# Reviewing an antibody interface with HypA

The surface this antibody Fv covers has three parts: the end of a helix, the loop that follows it, and an exposed strand edge near the C-terminus. It belongs to hydrogenase maturation factor HypA from Beijerinckia indica subsp. indica. All structures and binding effects described here are computed, not measured.

Target sequence: MHELSLCESVIETIMDNVRTHHFSQVRRVRLTVGRFAGVETEALRFSFDVVARGTLVEGAELELLEEPGAAWCFDCSETVPLMDRLDPCPRCGGTRLHPTAGTDVMIKDLEVI

Starting Fv: VH: QVQLVQSGAEVKKPGSSVKVSCKASGGTISNYEISWVRQAPGQGLEWMGWIFPIYGTTNYAQKFQGRVIITADESSNTAYMELNSLKSEDTAVYYCAKLPISGGGLDFDFKVVQEDIWGQGTMVTVSS VL: DIVLTQTPLSLPVSLGDQASISCRSSQSLQRSNGNNNLHWYLQKPGQSPKLLIYKVSNRASGVPDRFSGSGSGTDFTLKISRVEAEDLGVYFCSQKGPKNTITFGAGTKLELK

Here is the predicted structure of the unmutated complex.
Amino acid sequence: MHELSLCESVIETIMDNVRTHHFSQVRRVRLTVGRFAGVETEALRFSFDVVARGTLVEGAELELLEEPGAAWCFDCSETVPLMDRLDPCPRCGGTRLHPTAGTDVMIKDLEVI
Amino acid sequence: QVQLVQSGAEVKKPGSSVKVSCKASGGTISNYEISWVRQAPGQGLEWMGWIFPIYGTTNYAQKFQGRVIITADESSNTAYMELNSLKSEDTAVYYCAKLPISGGGLDFDFKVVQEDIWGQGTMVTVSS
Amino acid sequence: DIVLTQTPLSLPVSLGDQASISCRSSQSLQRSNGNNNLHWYLQKPGQSPKLLIYKVSNRASGVPDRFSGSGSGTDFTLKISRVEAEDLGVYFCSQKGPKNTITFGAGTKLELK
Repeated sequence: MHELSLCESVIETIMDNVRTHHFSQVRRVRLTVGRFAGVETEALRFSFDVVARGTLVEGAELELLEEPGAAWCFDCSETVPLMDRLDPCPRCGGTRLHPTAGTDVMIKDLEVI
Repeated sequence: QVQLVQSGAEVKKPGSSVKVSCKASGGTISNYEISWVRQAPGQGLEWMGWIFPIYGTTNYAQKFQGRVIITADESSNTAYMELNSLKSEDTAVYYCAKLPISGGGLDFDFKVVQEDIWGQGTMVTVSS
Repeated sequence: DIVLTQTPLSLPVSLGDQASISCRSSQSLQRSNGNNNLHWYLQKPGQSPKLLIYKVSNRASGVPDRFSGSGSGTDFTLKISRVEAEDLGVYFCSQKGPKNTITFGAGTKLELK
């Protein structure tokens, strides 16, 4: 996923909330960054700063929190933790896995005035 | 720190209008939802309406719809409240204020640092 | 419009007493996310009102912990565990509804016996 487009979506979502809830300032944005999201942290921070310019989000602190990966194992019929998207099932060694967590970047919360 | 400074006291005749100003310092008025709240002598607080200048939106209490006009001027960093067709019962102190925002109701949580800001109040006396 | 009814309208106390003020709403203030946008203000003699408690139970900056708020839906309570002289004045509850309209209760005057 392109980090710039992701930040545009994030900032757009925050600004929609400014329209609804009338924040005067956004002090901090916390994002959960999925282990499987394919996002480069420094590129995400740079893109966030660029996209935030000229909005009420400009100058806000960006905090990135890791979300662990998990997948459904079709052979075990259960959800298992994964450290790497290409790892086999840690329970049975099978490779029929479908990711169920750690695939997205999401807003966790905002600190606003 | 943001401060709101209001225009001075006014004495008005019934049937006339009053326009009270509210100037922001230490911040940009356009970023704030600015409410107008009045208080008749010895009485409670009565919300009249707000303006949110960044989106150019207003909202008026039903009691004042049609009589109140709330505006903001970004170049002077000032909000205004105009009340028309004045009556003796409009005698009150008029406050401009930044009041607590709505929180929640979204896909994620807000950690809200709530800071209310009130002007000093403007006494408007309506007498013949 | 949502009507807020405060009881009592006058609350005579001695310093050191516990005080309790009720605010009842004509309809539920609970949003779909579980939040209640119910606030408390204190207006001391000759002063503008000042935020005391926001969203039912959160103390504003600089508010001592002897103040506490509770409630949900239609019934809300402000408690002062030990009244001090600087606590005297008029307490207002306030709400901001889904149409972003604001209403105030009639006020409760906390005064010395």

Numbering is sequential along each chain and follows no antibody scheme. At the start, CDR-H1 and CDR-H2 sit around the helix end and loop, while CDR-H3 pairs with the backbone of target L110 and V112.

## 1. Heavy-chain Y32H

Heavy-chain Y32, in CDR-H1, rests against target S24. Replacing it with histidine is expected to enhance affinity, and the edit is carried forward. Histidine keeps the packing and adds a hydrogen bond to S24, as do heavy-chain N31 and K98. The smaller ring probably lets these polar groups settle around the serine.

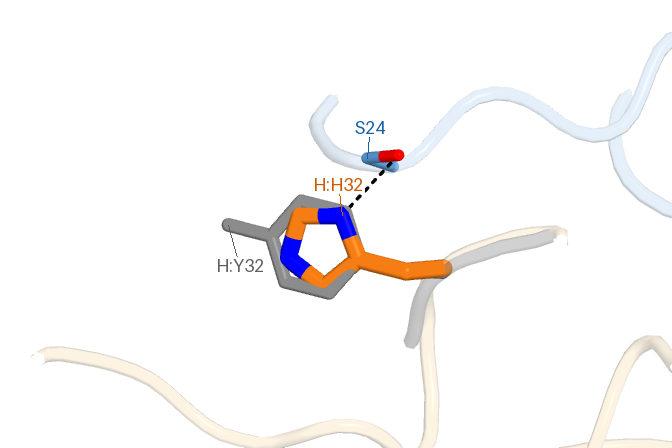
Heavy-chain Y32H beside target S24, with the old side chain gray, the new one orange and the target blue. Only one of the repeated predictions is pictured each time, with dashes for its possible hydrogen bonds; the text counts only contacts that most of the models share.

## 2. Heavy-chain N31L

Leucine replaces heavy-chain N31, which hydrogen-bonds with target S24 and touches target L56. The edit is expected to reduce affinity relative to the best design so far. No reliable binding arrangement emerges, perhaps because leucine's side chain cannot bond to the S24 backbone.

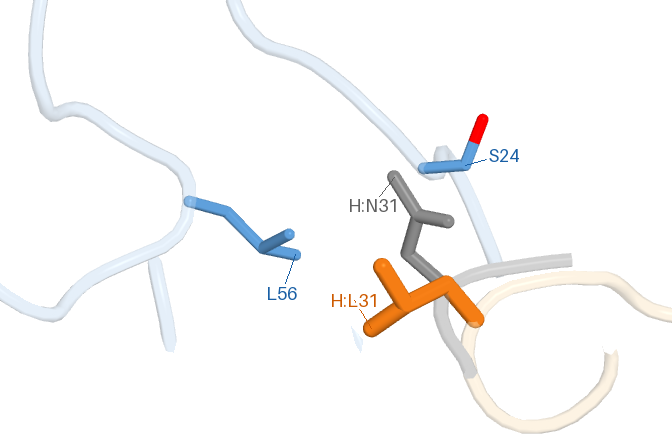
Heavy-chain N31L with target S24 and L56.

## 3. Heavy-chain G103L

In CDR-H3, heavy-chain G103 has no consistent target contact. Leucine here is expected to leave affinity about unchanged, so glycine stays. The new side chain only grazes target F23, and nearby gains and losses in packing seem to cancel.

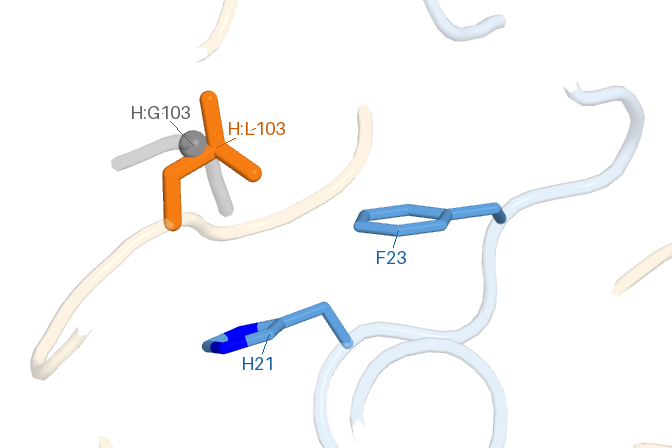
Heavy-chain G103L with target H21 and F23.

## 4. Heavy-chain G104K

Heavy-chain G104, which brushes target H21, becomes lysine. Reduced affinity is expected. Lysine finds no steady partner, and the heavy-chain N31 backbone loses its hydrogen bond to target S24. The loop may need glycine's flexibility here.

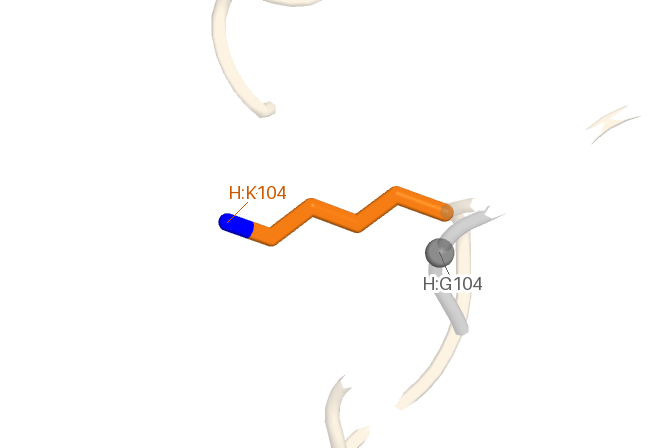
Heavy-chain G104K, with no target residue close enough to draw.

## 5. Heavy-chain F52W

In CDR-H2, heavy-chain F52 lies against target V18 and H22. Enlarging it to tryptophan is expected to reduce affinity. The complex becomes uncertain, possibly because the double ring fits poorly against the helix end.

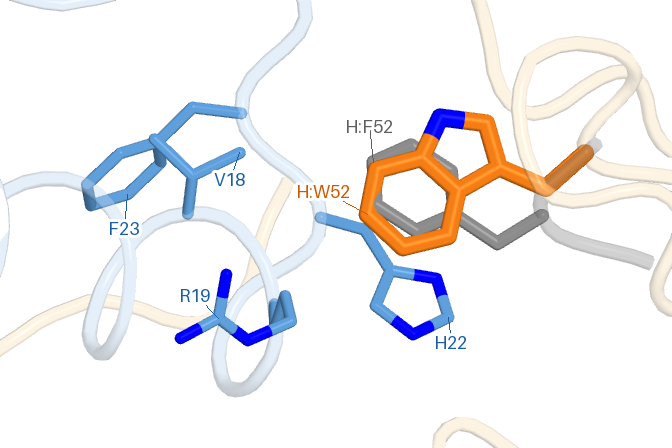
Heavy-chain F52W with target V18, R19, H22 and F23.

## 6. Heavy-chain F110Y and K111Y

Heavy-chain F110 contacts target N17, H21, F23 and L110. Heavy-chain K111 pairs with the target strand, touches target E111 and sits near the like charge of target R28. Making both tyrosine is expected to reduce affinity. Without a dependable structure the cause is unclear, though burying a hydroxyl beside target F23 and L110 could be costly.

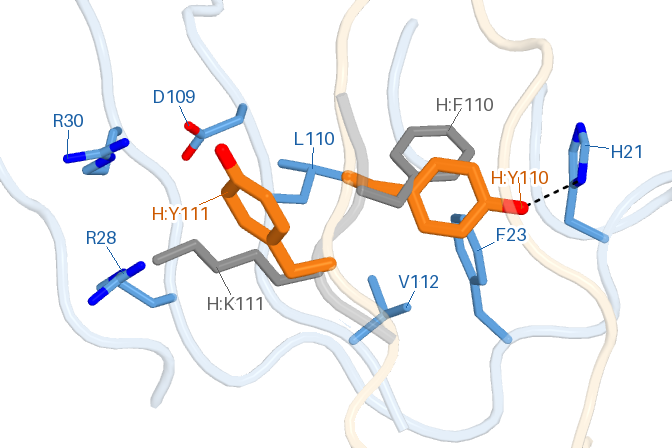
Heavy-chain F110Y and K111Y with target H21, F23, R28, R30, D109, L110 and V112.

## 7. Heavy-chain F52V and K111T

Valine replaces the ring against target V18 and H22, and threonine replaces the lysine beside target E111. Together they are expected to reduce affinity sharply. The Fv cannot be placed with confidence, and either shorter side chain may sacrifice packing.

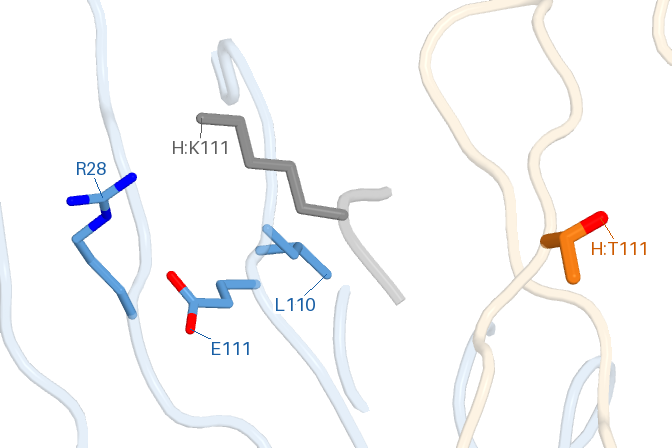
Heavy-chain K111T, overlaid on the earlier design's pose, with target R28, L110 and E111.

## 8. Heavy-chain N31G and F52M

This step removes the side chain touching target S24 and L56, and puts methionine in place of the ring on target V18 and H22. A large reduction in affinity is expected. No clear binding mode remains, plausibly because both patches loosen at once.

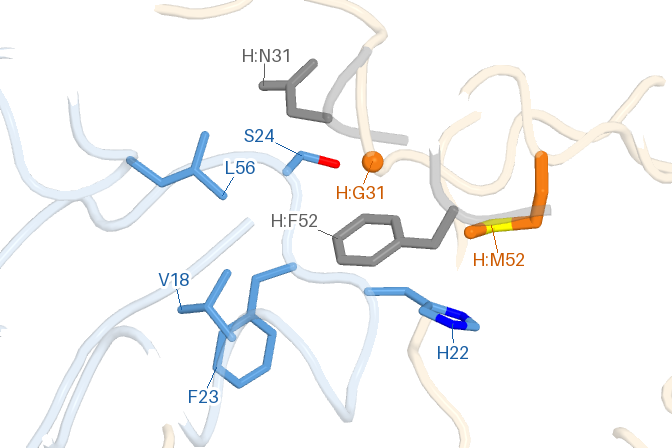
Heavy-chain N31G and F52M with target V18, H22, F23, S24 and L56.

## 9. Heavy-chain S102G and K111D

Heavy-chain S102, which skims target H21 and F23, becomes glycine, while the lysine near target R28 becomes aspartate. The pair is expected to reduce affinity. An acid might seem suited to that arginine, but the modelled complex is too uncertain to show a salt bridge or separate the edits.

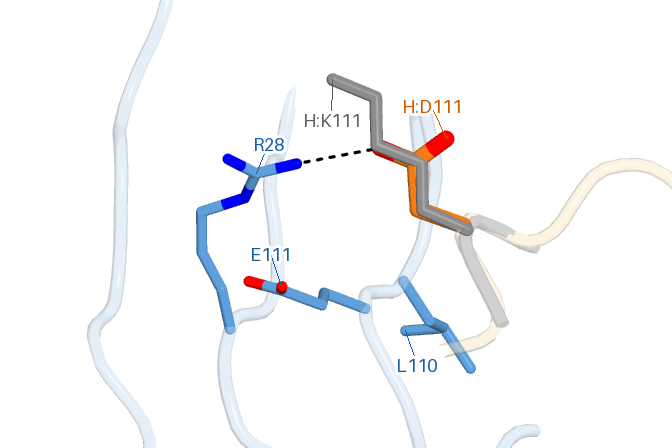
Heavy-chain K111D with target R28, L110 and E111.

## 10. Heavy-chain H32L and F108N

Heavy-chain H32 bonds to target S24, and heavy-chain F108 lies across target T13, I107, D109 and L110. Substituting leucine and asparagine, respectively, is expected to reduce affinity greatly. The pose is unresolved. A likely reason is that a polar site receives a nonpolar side chain, while a mostly nonpolar site receives a polar one.

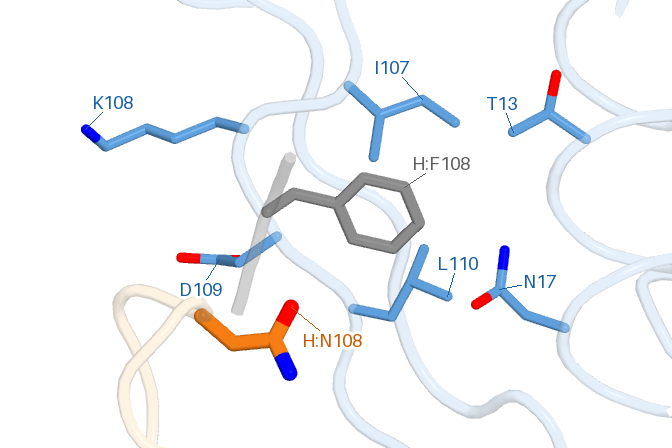
Heavy-chain F108N, overlaid on the earlier design's pose, with target T13, N17, I107, K108, D109 and L110.

## 11. Heavy-chain G103L and F110V

Leucine again replaces heavy-chain G103, which lacks a steady contact, and valine replaces the ring touching target N17, H21, F23 and L110. This combination is expected to enhance affinity greatly, and both edits join Y32H in the best design so far.

Valine fits against target F23, L110 and V112. Target H21 now meets heavy-chain L103 and L106 and bonds to the backbone of heavy-chain S102. Since G103L alone changes little, the gain probably comes from valine or from cooperation between the two. Valine favors strands, and its small size may let the loop close around H21.

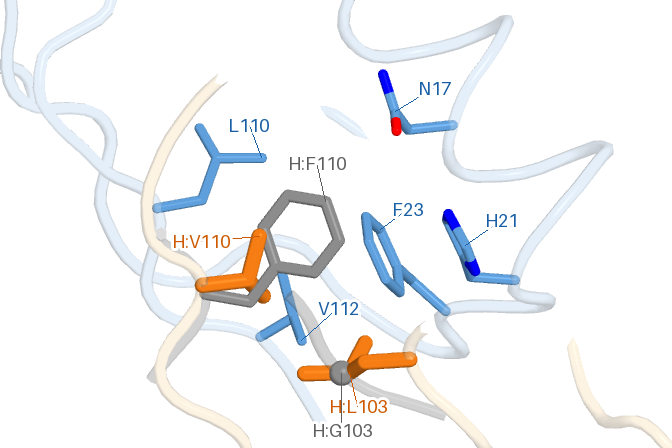
Heavy-chain F110V and G103L with target N17, H21, F23, L110 and V112.

## 12. Heavy-chain N31I and L106P

Isoleucine replaces the asparagine at target S24 and L56, and proline replaces the leucine on target H21. The expected result is much reduced affinity. Isoleucine keeps the backbone hydrogen bond and the L56 contact but loses asparagine's side-chain bond. Proline leaves H21, only just reaches target N17 and may distort the loop. Either edit could be responsible.

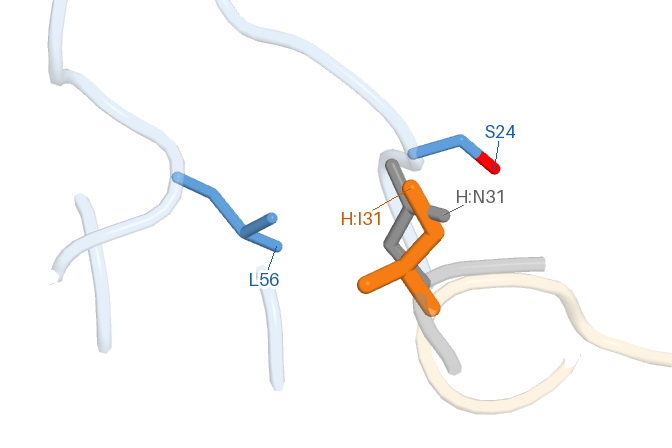
Heavy-chain N31I with target S24 and L56.

## 13. Heavy-chain F52I and D109M

Heavy-chain F52, on target V18 and H22, becomes isoleucine. Heavy-chain D109, whose backbone pairs with target L110, becomes methionine. These edits are expected to reduce affinity substantially, and no trustworthy pose results. Methionine can still make backbone bonds, so the lost ring is the likelier cause.

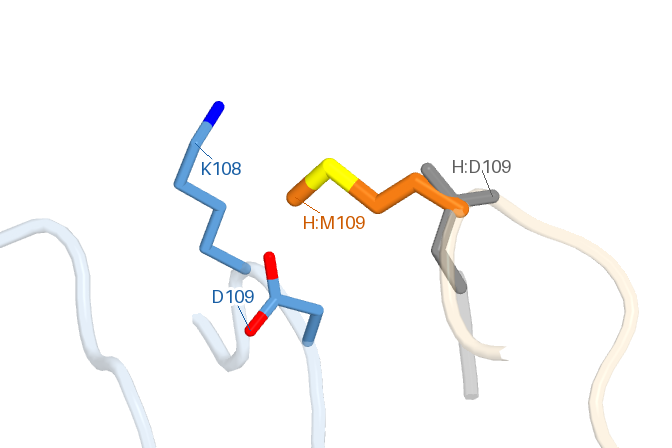
Heavy-chain D109M, overlaid on the earlier design's pose, with target K108 and D109.

## 14. Heavy-chain F52L and D109Q

The same positions, facing target V18 and H22 and the target strand, now take leucine and glutamine. A steep reduction in affinity is expected here too. The placement is again uncertain, suggesting that hydrophobicity alone may not replace a flat ring.

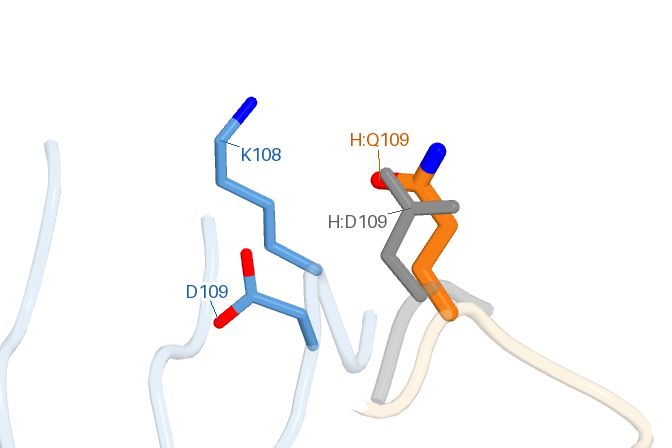
Heavy-chain D109Q with target K108 and D109.

## 15. Heavy-chain W50S and D109Q

Heavy-chain W50, which leans on target H22, becomes serine, and the strand-pairing aspartate again becomes glutamine. This is expected to reduce affinity. Glutamine preserves the backbone bond to target L110, whereas serine loses H22, and heavy-chain H32 loses its bond to target S24. The missing tryptophan is a plausible cause. Because glutamine can coexist with a defined pose, suspicion in step 14 falls on F52L.

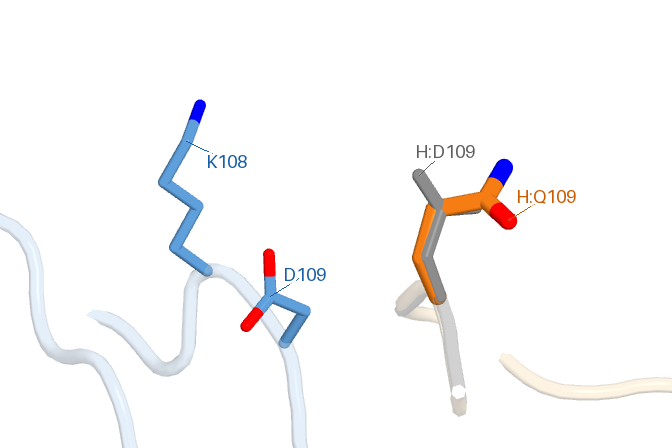
Heavy-chain D109Q beside target K108 and D109.

## 16. Heavy-chain W50Y and T57E

Tyrosine replaces the tryptophan on target H22, and glutamate replaces heavy-chain T57, which has no stable contact. The two edits are expected to enhance affinity, and both are kept. Tyrosine maintains the packing, glutamate hydrogen-bonds to H22, and light-chain N100 also touches it. A smaller ring may make room for these partners, although neither edit is tested alone.

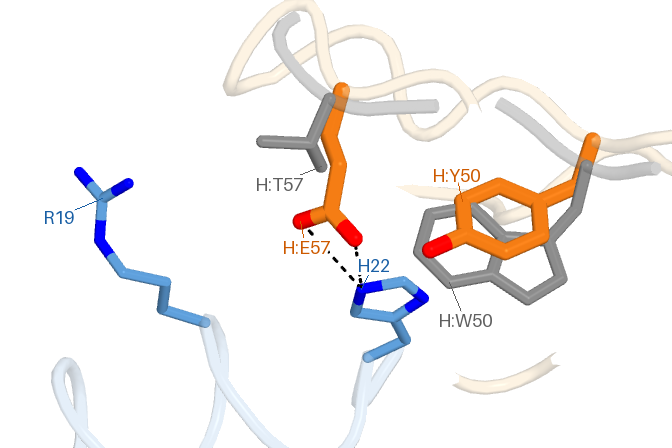
Heavy-chain W50Y and T57E with target R19 and H22.

## The resulting design and what HypA favors

The best design overall carries heavy-chain Y32H, W50Y, T57E, G103L and F110V, which together are expected to enhance affinity greatly over the start.

Final Fv: VH: QVQLVQSGAEVKKPGSSVKVSCKASGGTISNHEISWVRQAPGQGLEWMGYIFPIYGETNYAQKFQGRVIITADESSNTAYMELNSLKSEDTAVYYCAKLPISLGGLDFDVKVVQEDIWGQGTMVTVSS VL: DIVLTQTPLSLPVSLGDQASISCRSSQSLQRSNGNNNLHWYLQKPGQSPKLLIYKVSNRASGVPDRFSGSGSGTDFTLKISRVEAEDLGVYFCSQKGPKNTITFGAGTKLELK

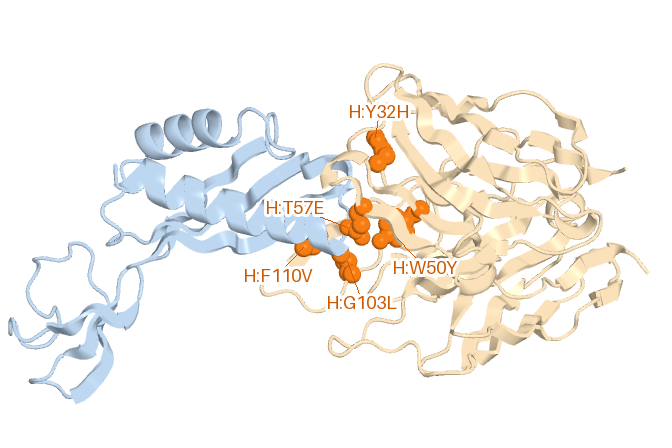
The final complex, with the target pale blue, the binder pale orange and side chains that differ from the start as orange spheres.

Along the target strand, the predictions favor backbone pairing through heavy-chain D109, K111 and V113, with nonpolar packing from heavy-chain F108. They favor a compact valine at heavy-chain 110, combined with leucines at 103 and 106 covering target H21.

Around target H22, they favor heavy-chain F52, with aromatic Y50 and hydrogen-bonding E57 alongside. Near target S24, they favor polar heavy-chain N31 and H32, although in the final model H32 only packs there, while N31 and K98 supply the hydrogen bonds.

The predictions argue against leucine at heavy-chain 31, lysine at 104 and tryptophan at 52. Every other variant replacing heavy-chain F52, L106, F108, D109 or K111 is also expected to reduce affinity, but those edits come in pairs, so their individual costs remain uncertain.